Designing an antibody against Capnocytophaga TonB

The surface this antibody covers on TonB, an energy transducer from Capnocytophaga, has three parts: a loop rich in glutamate, a helix bearing phenylalanines, and a set of neighbouring strands. Every structure and binding outcome here comes from computation, and none has been measured.

Target: MKKYILILLTLLFVGFSYAQTEDKKEKTLEELIPPQFKECENINIPENKRFVCFKERLDKHVRDTFKYPEKAIKKKIVGRVDITFCINTDGTITTISVKAPHKLLENEAKRIIESLPTLIPAKDKDGKPTEVAITYPINFYLL

Starting antibody Fv: VH: QVQLQQSGTELVMPGASVKMSCKASGYIFTFYNIHWVKQRPGQGLEWIGSIFPDDFFVSHNEKFKGKATLTVDESSSTAYMQLSSLTSEDSAVYFCSRTSFFQPFMSYWGQGTSVTVSS VL: DIVLTQSPAILSVSPGERVSFSCRASQNIKFFLHWYQQRTNESPRLIIKYIDKLVSGIPSRFSGSGSGTDFTLSINSVESEDIADYYCQQSLESPYTFGGGTKLELK

Backbone model:
């Protein structure tokens, strides 16, 4: 029986919490055109739908790429990894910081994130590509 | 317009618990992190933790793990912090603030909730 | 935890003077350094993000500089409305941390 089936099921619940809202132009201190997956590029609809597309693709990438390290399974190493990564001005991904309970989980989280495809970079208010950083949690559970 | 409206002043006894609220409006609640920050009288700012309402993921400052419990109610666009086993060290103003998913700086702040623990 | 050390604790200046606030990090925090202003009995307000990016609506007399571990907030001509406490904050990693603050007051 697969010890990592529960992990896959946990990741599959992404997206059910979104409520439909009318598009509103938000005056924000962030003043950012967010980064996007190429699959989300042509969504010219409310900001909320662009974010939903991005978050779903990110979650899907993590889910589809995830492999519980065999040594961690044998040693029953579990926990949450918080990984901070930068989406560079050219859309490439750089790992900035990883907070993990164990090196084996740290290494897997890095592998997952660094295998992201090149993204459409964020842009500032002037349309100039700009760096952004995301902190993403990855949970490692065993059955 | 983005707003974070916090609940009112709390006067509580040592050993009790208190639960304060931070009601968000003017934006899509589930797309942004809510942070909690402590400020004792005449002192600086101390980060307690954050919660992402989309997936309920919580980060805690280790100092506050077990002291502070962070939750959200999506239907009311409200974040909550419960402080347990209160002592005089917990007397402070507690702020909520918001960060973007893409930008980890605190652009918007609530007005603060004052907690006074008296014997 | 990343420690941010602000100095001096108090800056006393006359209106129109240039003032600088120092923030030093215990390790390289790259560009993840932000500045907040807090007036008496108010919430903190973000004024500078990512070392040197002035937030919309903040007067141009405010500026930020530095890199890595040493950061500076400057006001090139202090006005009475600038009387406040100023905090630096890092967002490179959890737990987020603030400096101890610098109080700006008028002579």
């Amino acid at each position: 029986m697969k010890k990592y089936i529960l992990i896959l099921l946990t990741l599959l619940f992404v997206g059910f919490s979104y409520a439909q809202t009318e598009d509103k132009k938000e005056k924000t201190l962030e003043e950012l055109i967010p980064p996007q997956f190429k699959e989300c590029e042509n969504i010219n609809i409310p900001e909320n739908k662009r974010f939903v597309c991005f978050k779903e693709r990110l979650d899907k990438h993590v889910r589809d790429t995830f492999k519980y390290p065999e040594k961690a399974i044998k040693k029953k190493i579990v926990g949450r990894v918080d990984i901070t990564f930068c989406i560079n001005t050219d859309g490439t991904i750089t790992t900035i910081s990883v907070k993990a309970p164990h090196k084996l989980l740290e290494n897997e989280a890095k592998r997952i994130i660094e295998s992201l495809p090149t993204l459409i970079p964020a842009k500032d208010k002037d349309g100039k590509p700009t760096e952004v950083a995301i902190t993403y949690p990855i949970n490692f559970y065993l059955l | 317009q983005v707003q974070l409206q916090q609940s009112g002043t709390e006067l509580v006894m040592p050993g009790a618990s208190v639960k304060m609220s931070c009601k968000a409006s003017g934006y899509i609640f589930t797309f942004y992190n809510i942070h909690w920050v402590k400020q004792r009288p005449g002192q600086g700012l101390e980060w307690i933790g954050s919660i992402f309402p989309d997936d309920f993921f919580v980060s805690h400052n280790e100092k506050f793990k077990g002291k502070a419990t962070l939750t959200v109610d999506e239907s009311s666009s409200t974040a909550y912090m419960q402080l347990s086993s209160l002592t005089s060290e917990d007397s402070a103003v507690y702020f909520c603030s918001r960060t973007s998913f893409f930008q980890p700086f605190m652009s918007y702040w609530g007005q603060g909730t004052s907690v006074t623990v008296s014997s | 935890d990343i420690v941010l050390t602000q100095s001096p604790a108090i800056l006393s200046v006359s209106p129109g003077e240039r003032v600088s606030f120092s923030c030093r990090a215990s390790q390289n925090i790259k560009f993840f350094l932000h500045w907040y202003q807090q007036r008496t009995n108010e919430s903190p307000r973000l004024i500078i993000k990512y070392i040197d990016k002035l937030v919309s609506g903040i007067p141009s007399r405010f500026s930020g500089s530095g890199s890595g571990t040493d950061f500076t907030l400057s006001i090139n001509s202090v006005e009475s409305e600038d009387i406040a406490d100023y905090y630096c904050q890092q967002s490179l990693e959890s737990p987020y941390t603030f400096g101890g603050g610098t109080k700006l007051e008028l002579k």

H: and L: mark the antibody's heavy and light chains, and residues without a prefix belong to TonB. Numbering runs sequentially along each chain rather than following an antibody scheme. Each mutant is built on the current lead and compared with it.

In the starting design, H:F31 in CDR-H1 rests against N48, F51 and V52 on the helix, while H:P104 in CDR-H3 has no lasting contact. Tighter or looser binding after H:F31N + H:P104L?

Prediction: tighter, and this becomes the current lead. The asparagine keeps only F51, the leucine reaches A133, and the antibody shifts, bringing L:F31 to C86 and L:F32 to T84 while H:R98 loses its salt bridge to E26. Added contact with the strands may explain the gain, but neither mutation can claim it alone.

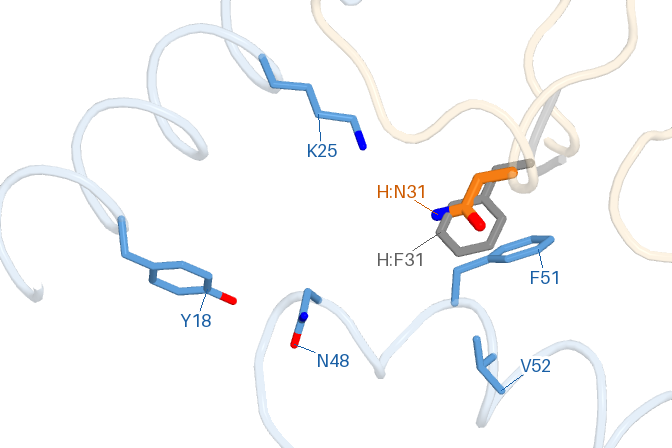
H:F31N near N48, F51 and V52, with the old side chain gray, the new one orange and target residues blue. These views use one predicted model apiece and draw its polar contacts as dashes; the text counts only contacts that most of the models share.

H:Y32 in CDR-H1 now has no steady partner, and H:Y108 in CDR-H3 lies against L29. Should H:Y32R + H:Y108F be considered a gain-of-binding variant?

Prediction: no, it loses a great deal of binding. The antibody cannot be placed reliably on TonB, so there are no contacts to explain the loss or apportion it between the mutations.

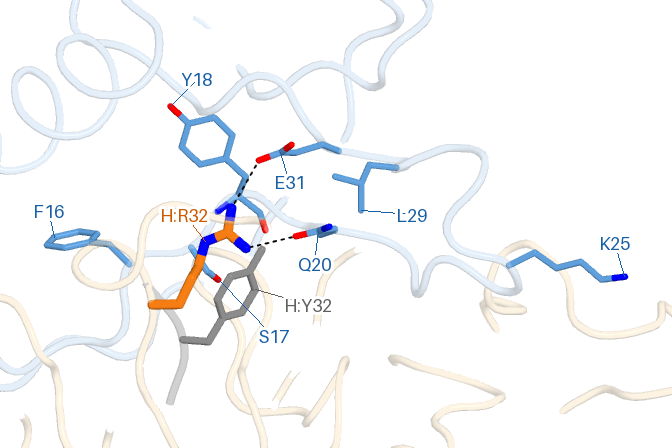
H:Y32R with target residues including Y18, K25, L29 and E31.

H:I28 in CDR-H1 touches N48, and H:S107 in CDR-H3 hydrogen-bonds to E30. Weaker or stronger: the antibody with H:I28T + H:S107N?

Prediction: weaker. Both replacements keep those contacts, although H:F105 comes away from E30. Packing around that glutamate may be disturbed, but the contacts offer little explanation.

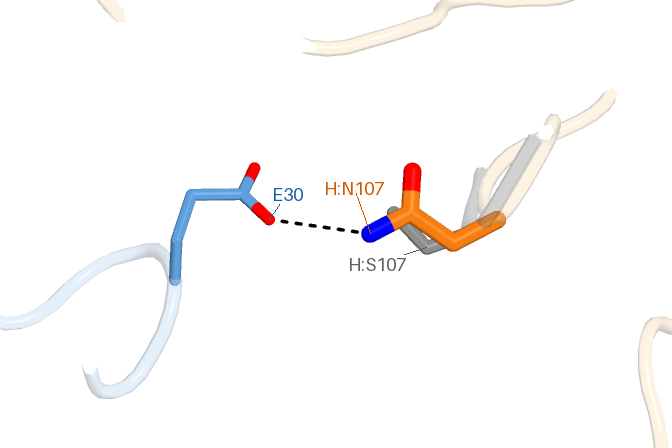
H:S107N beside E30.

H:F101 in CDR-H3 nestles among F51, F54, K55, L58 and I134. Claim: H:F101R binds better than the current lead. Agree or disagree?

Prediction: disagree, it binds worse. Arginine retains only F51 and the pose moves. New salt bridges from the light chain to K99 and E131 do not compensate, probably because a charged group is a poor substitute for a ring in this largely hydrophobic pocket.

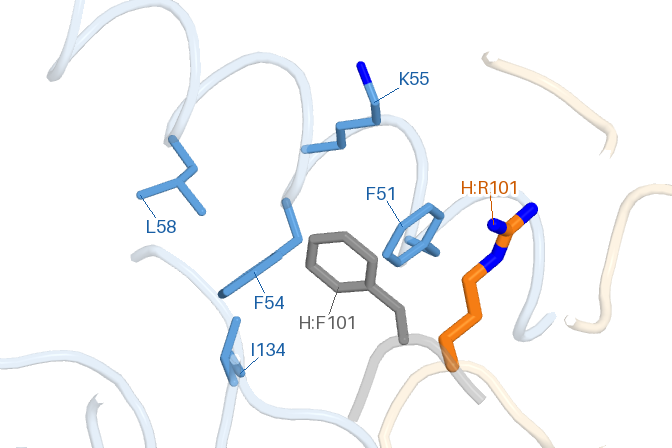
H:F101R with F51, F54, K55, L58 and I134.

H:F57 in CDR-H2 leans on R80 and P137 in the strands. Does H:F57D tighten or loosen binding?

Prediction: it tightens it, and the mutation is carried forward. Aspartate forms a salt bridge with R80 and still touches P137. H:F52 also gains contact with K55, although H:S59 loses its hydrogen bond to R80 and H:D54 sits near the like charge of D59. Pairing the arginine with an acid appears to outweigh those costs.

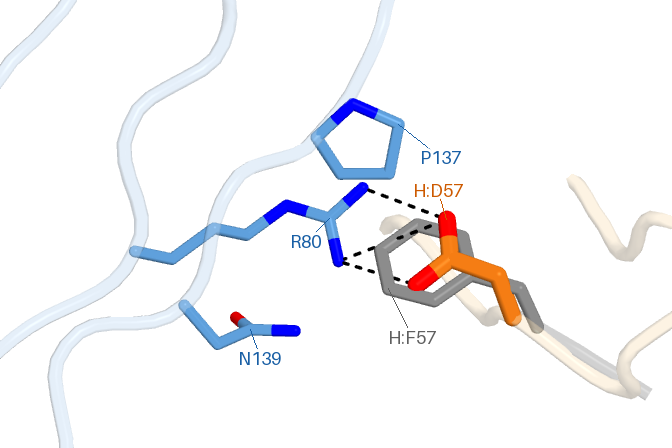
H:F57D with R80, P137 and N139.

H:D54 in CDR-H2 forms a salt bridge with K55 but lies close to D59, while L:F31 in CDR-L1 only grazes C86 and E131. Is H:D54Y + L:F31K a gain-of-binding variant?

Prediction: yes, it gains binding and becomes the current lead. Tyrosine covers F51, V52 and K55, and lysine forms a salt bridge with E131. One mutation trades a mixed charge environment for packing and the other adds a complementary charge, so either or both could be responsible.

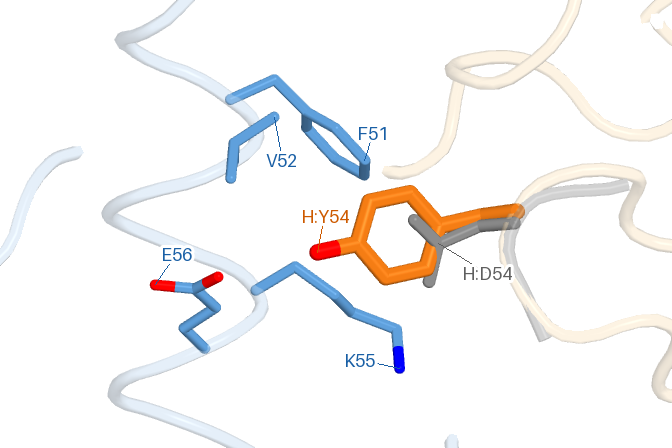
H:D54Y with F51, V52, K55 and E56.

H:F105 in CDR-H3 sits against E30. Is the antibody weaker or stronger with H:F105L?

Prediction: neither, so the lead stays. Leucine scarcely reaches E30, and contacts from H:Y54 to V52 and H:L104 to A133 lapse, while L:E93 picks up K99. The ring seems to contribute little that is essential.

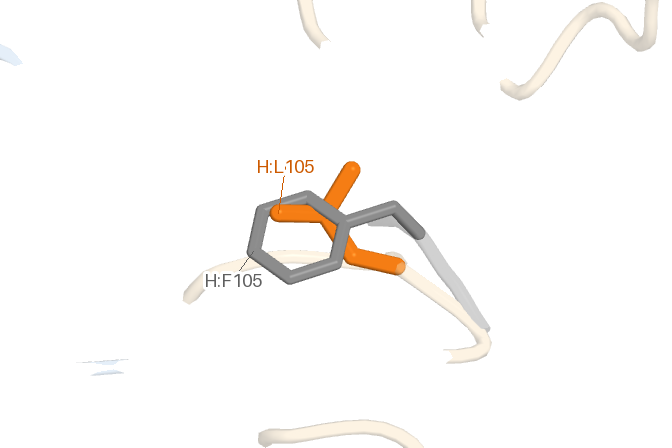
H:F105L, with the old antibody overlaid on the new pose and no target residue near enough to draw.

H:F102 in CDR-H3 contacts P34, P35, F51, F54, V132 and I134, and its backbone hydrogen-bonds to that of A133. Claim: H:F102M outdoes the current lead. Agree or disagree?

Prediction: disagree, it binds worse. Methionine keeps all those partners, but H:Y54 leaves F51 and V52, and H:R98 loses its salt bridge to E30 as other residues engage the loop. A flexible chain may fill this pocket less well than a rigid ring, even with the same neighbours.

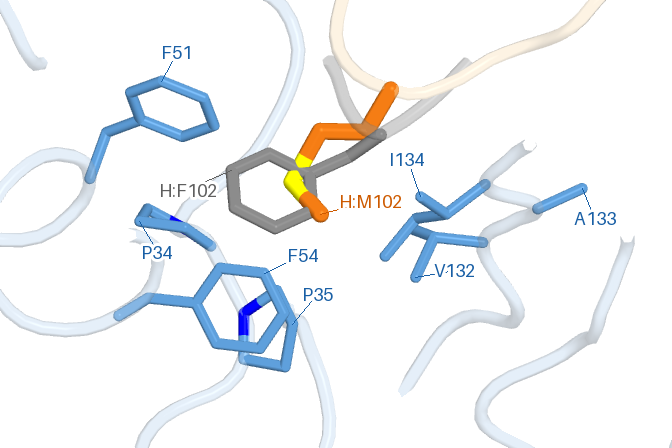
H:F102M among P34, P35, F51, F54, V132, A133 and I134.

L:P95 in CDR-L3 just brushes K99. Tighter or looser after L:P95K?

Prediction: neither, really, and the lead is unchanged. The lysine finds no stable partner. Hydrogen bonds from L:E93 to S97 and L:S94 to K99 disappear while L:S94 gains one to D82, an exchange that may roughly balance.

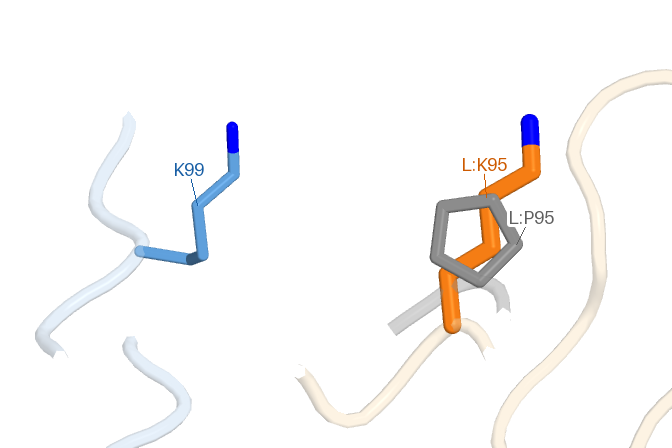
L:P95K near K99.

In CDR-H2, H:D55 forms a salt bridge with the target's K55, and H:D57 forms one with R80 while touching P137. Does H:D55K + H:D57N count as a gain-of-binding variant?

Prediction: no, it loses binding. The new lysine merely skims E56 and D59, and the asparagine hardly meets R80 or P137. H:Y54 swaps its F51 contact for a hydrogen bond to E56. Losing both salt bridges is the likely cause, though their shares cannot be separated.

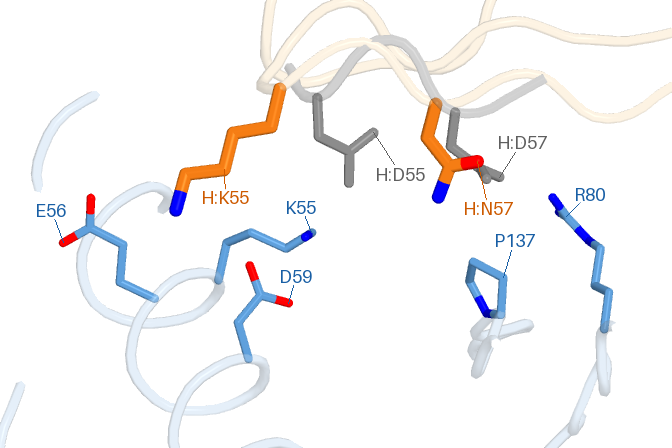
H:D55K + H:D57N with the target's K55, E56, D59, R80 and P137.

H:F52 in CDR-H2 lies against F51 and K55, and H:D57 still pairs with R80 beside P137. Weaker or stronger with H:F52P + H:D57S?

Prediction: weaker. Proline makes no consistent contact, serine offers R80 only a hydrogen bond, and H:Y54 slips off V52. Lost aromatic packing, lost charge pairing or a proline-induced change in loop shape could each contribute.

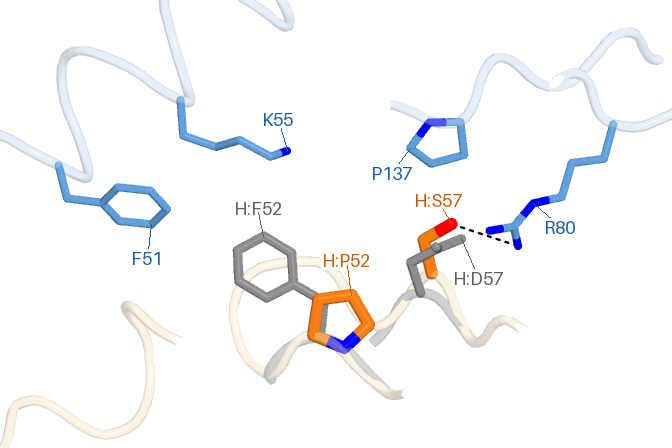
H:F52P + H:D57S with F51, K55, R80 and P137.

H:N31 touches F51, while L:L92 in CDR-L3 contacts S97 and hydrogen-bonds to T84 through its backbone. Claim: H:N31A + L:L92I improves on the current lead. Agree or disagree?

Prediction: disagree, it is about equal and is not kept. Both positions retain their contacts and isoleucine adds I96, although L:K30 stops packing there and H:Y54 loses V52. Neither original side chain seems uniquely required.

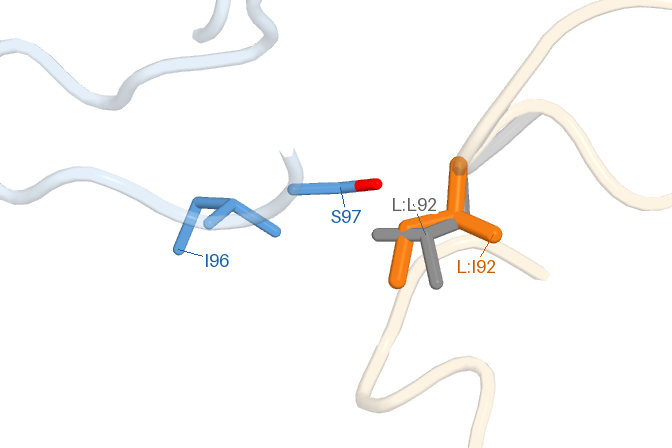
L:L92I beside I96 and S97.

H:D55 has its salt bridge to K55, and H:S100 in CDR-H3 rests on E30. Is binding tighter or looser after H:D55L + H:S100T?

Prediction: looser. Leucine touches K55 without pairing its charge, and threonine stays on E30. The pose shifts, adding light-chain salt bridges but costing H:I28, H:F52 and H:Y54 contacts with the helix. The aspartate may help anchor this side, though threonine could share the blame.

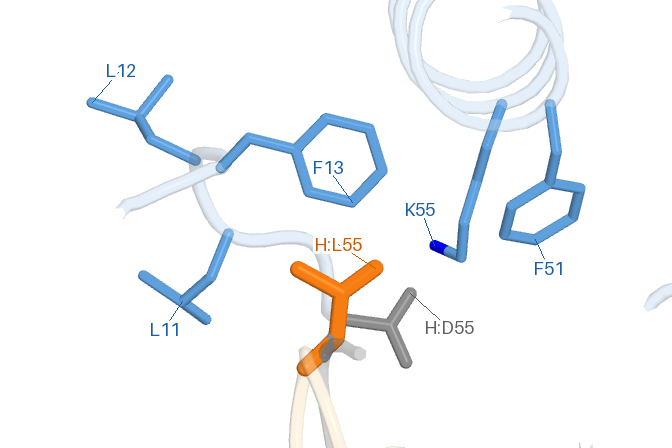
H:D55L with target residues including F51 and K55, the old antibody overlaid on the new pose.

The framework residue L:K49 hydrogen-bonds to the backbone of L29, and L:L92 meets T84 and S97. Should L:K49D + L:L92F be called a gain-of-binding variant?

Prediction: no, the effect is neutral. Aspartate has no steady contact, while phenylalanine lies against I96 and S97 and bonds to S97 through its backbone. Neighbouring hydrogen bonds from L:K30 and L:E93 are lost. These positions may be tolerant, or the effects may cancel.

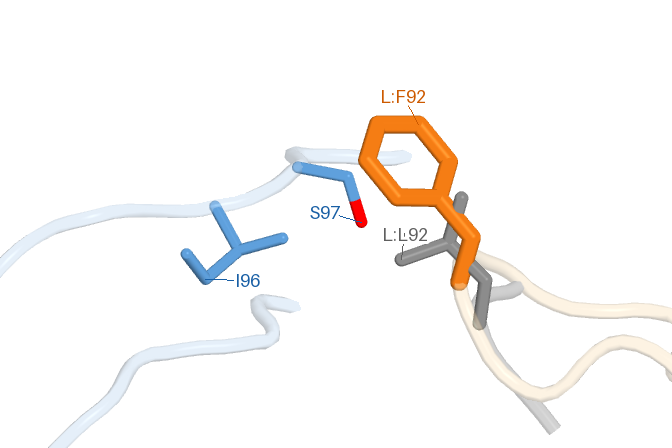
L:L92F beside I96 and S97.

The best design overall is H:F31N + H:D54Y + H:F57D + H:P104L + L:F31K. Its modelled interface is confident, and it is predicted to bind far better than the starting antibody.

Final sequence: VH: QVQLQQSGTELVMPGASVKMSCKASGYIFTNYNIHWVKQRPGQGLEWIGSIFPYDFDVSHNEKFKGKATLTVDESSSTAYMQLSSLTSEDSAVYFCSRTSFFQLFMSYWGQGTSVTVSS VL: DIVLTQSPAILSVSPGERVSFSCRASQNIKKFLHWYQQRTNESPRLIIKYIDKLVSGIPSRFSGSGSGTDFTLSINSVESEDIADYYCQQSLESPYTFGGGTKLELK

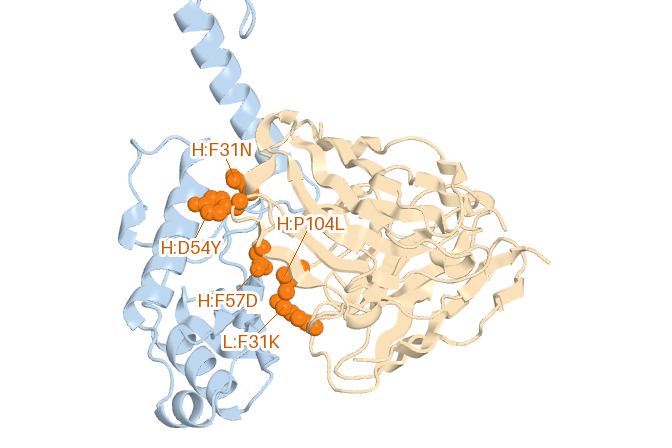
The final complex, with TonB pale blue, the antibody pale orange and mutated side chains as orange spheres.

For this target, the predictions favor aromatic rings at H:101 and H:102, filling the hydrophobic surface around F51, F54 and I134. Arginine at the first and methionine at the second both fare worse. Beside that core, they favor an acid at H:57 facing R80.

With less certainty, since these positions changed only in pairs, the predictions favor aromatics at H:52 and H:54 against the helix, an acid at H:55 for K55, leucine at H:104 by A133, and lysine at L:31 for E131. H:31, H:105, L:49, L:92 and L:95 appear more forgiving. Avoid stripping the CDR-H2 salt bridges, putting charge into the hydrophobic pocket, or combining H:Y32R with H:Y108F, and treat H:I28T + H:S107N as a modelled loss despite its preserved contacts.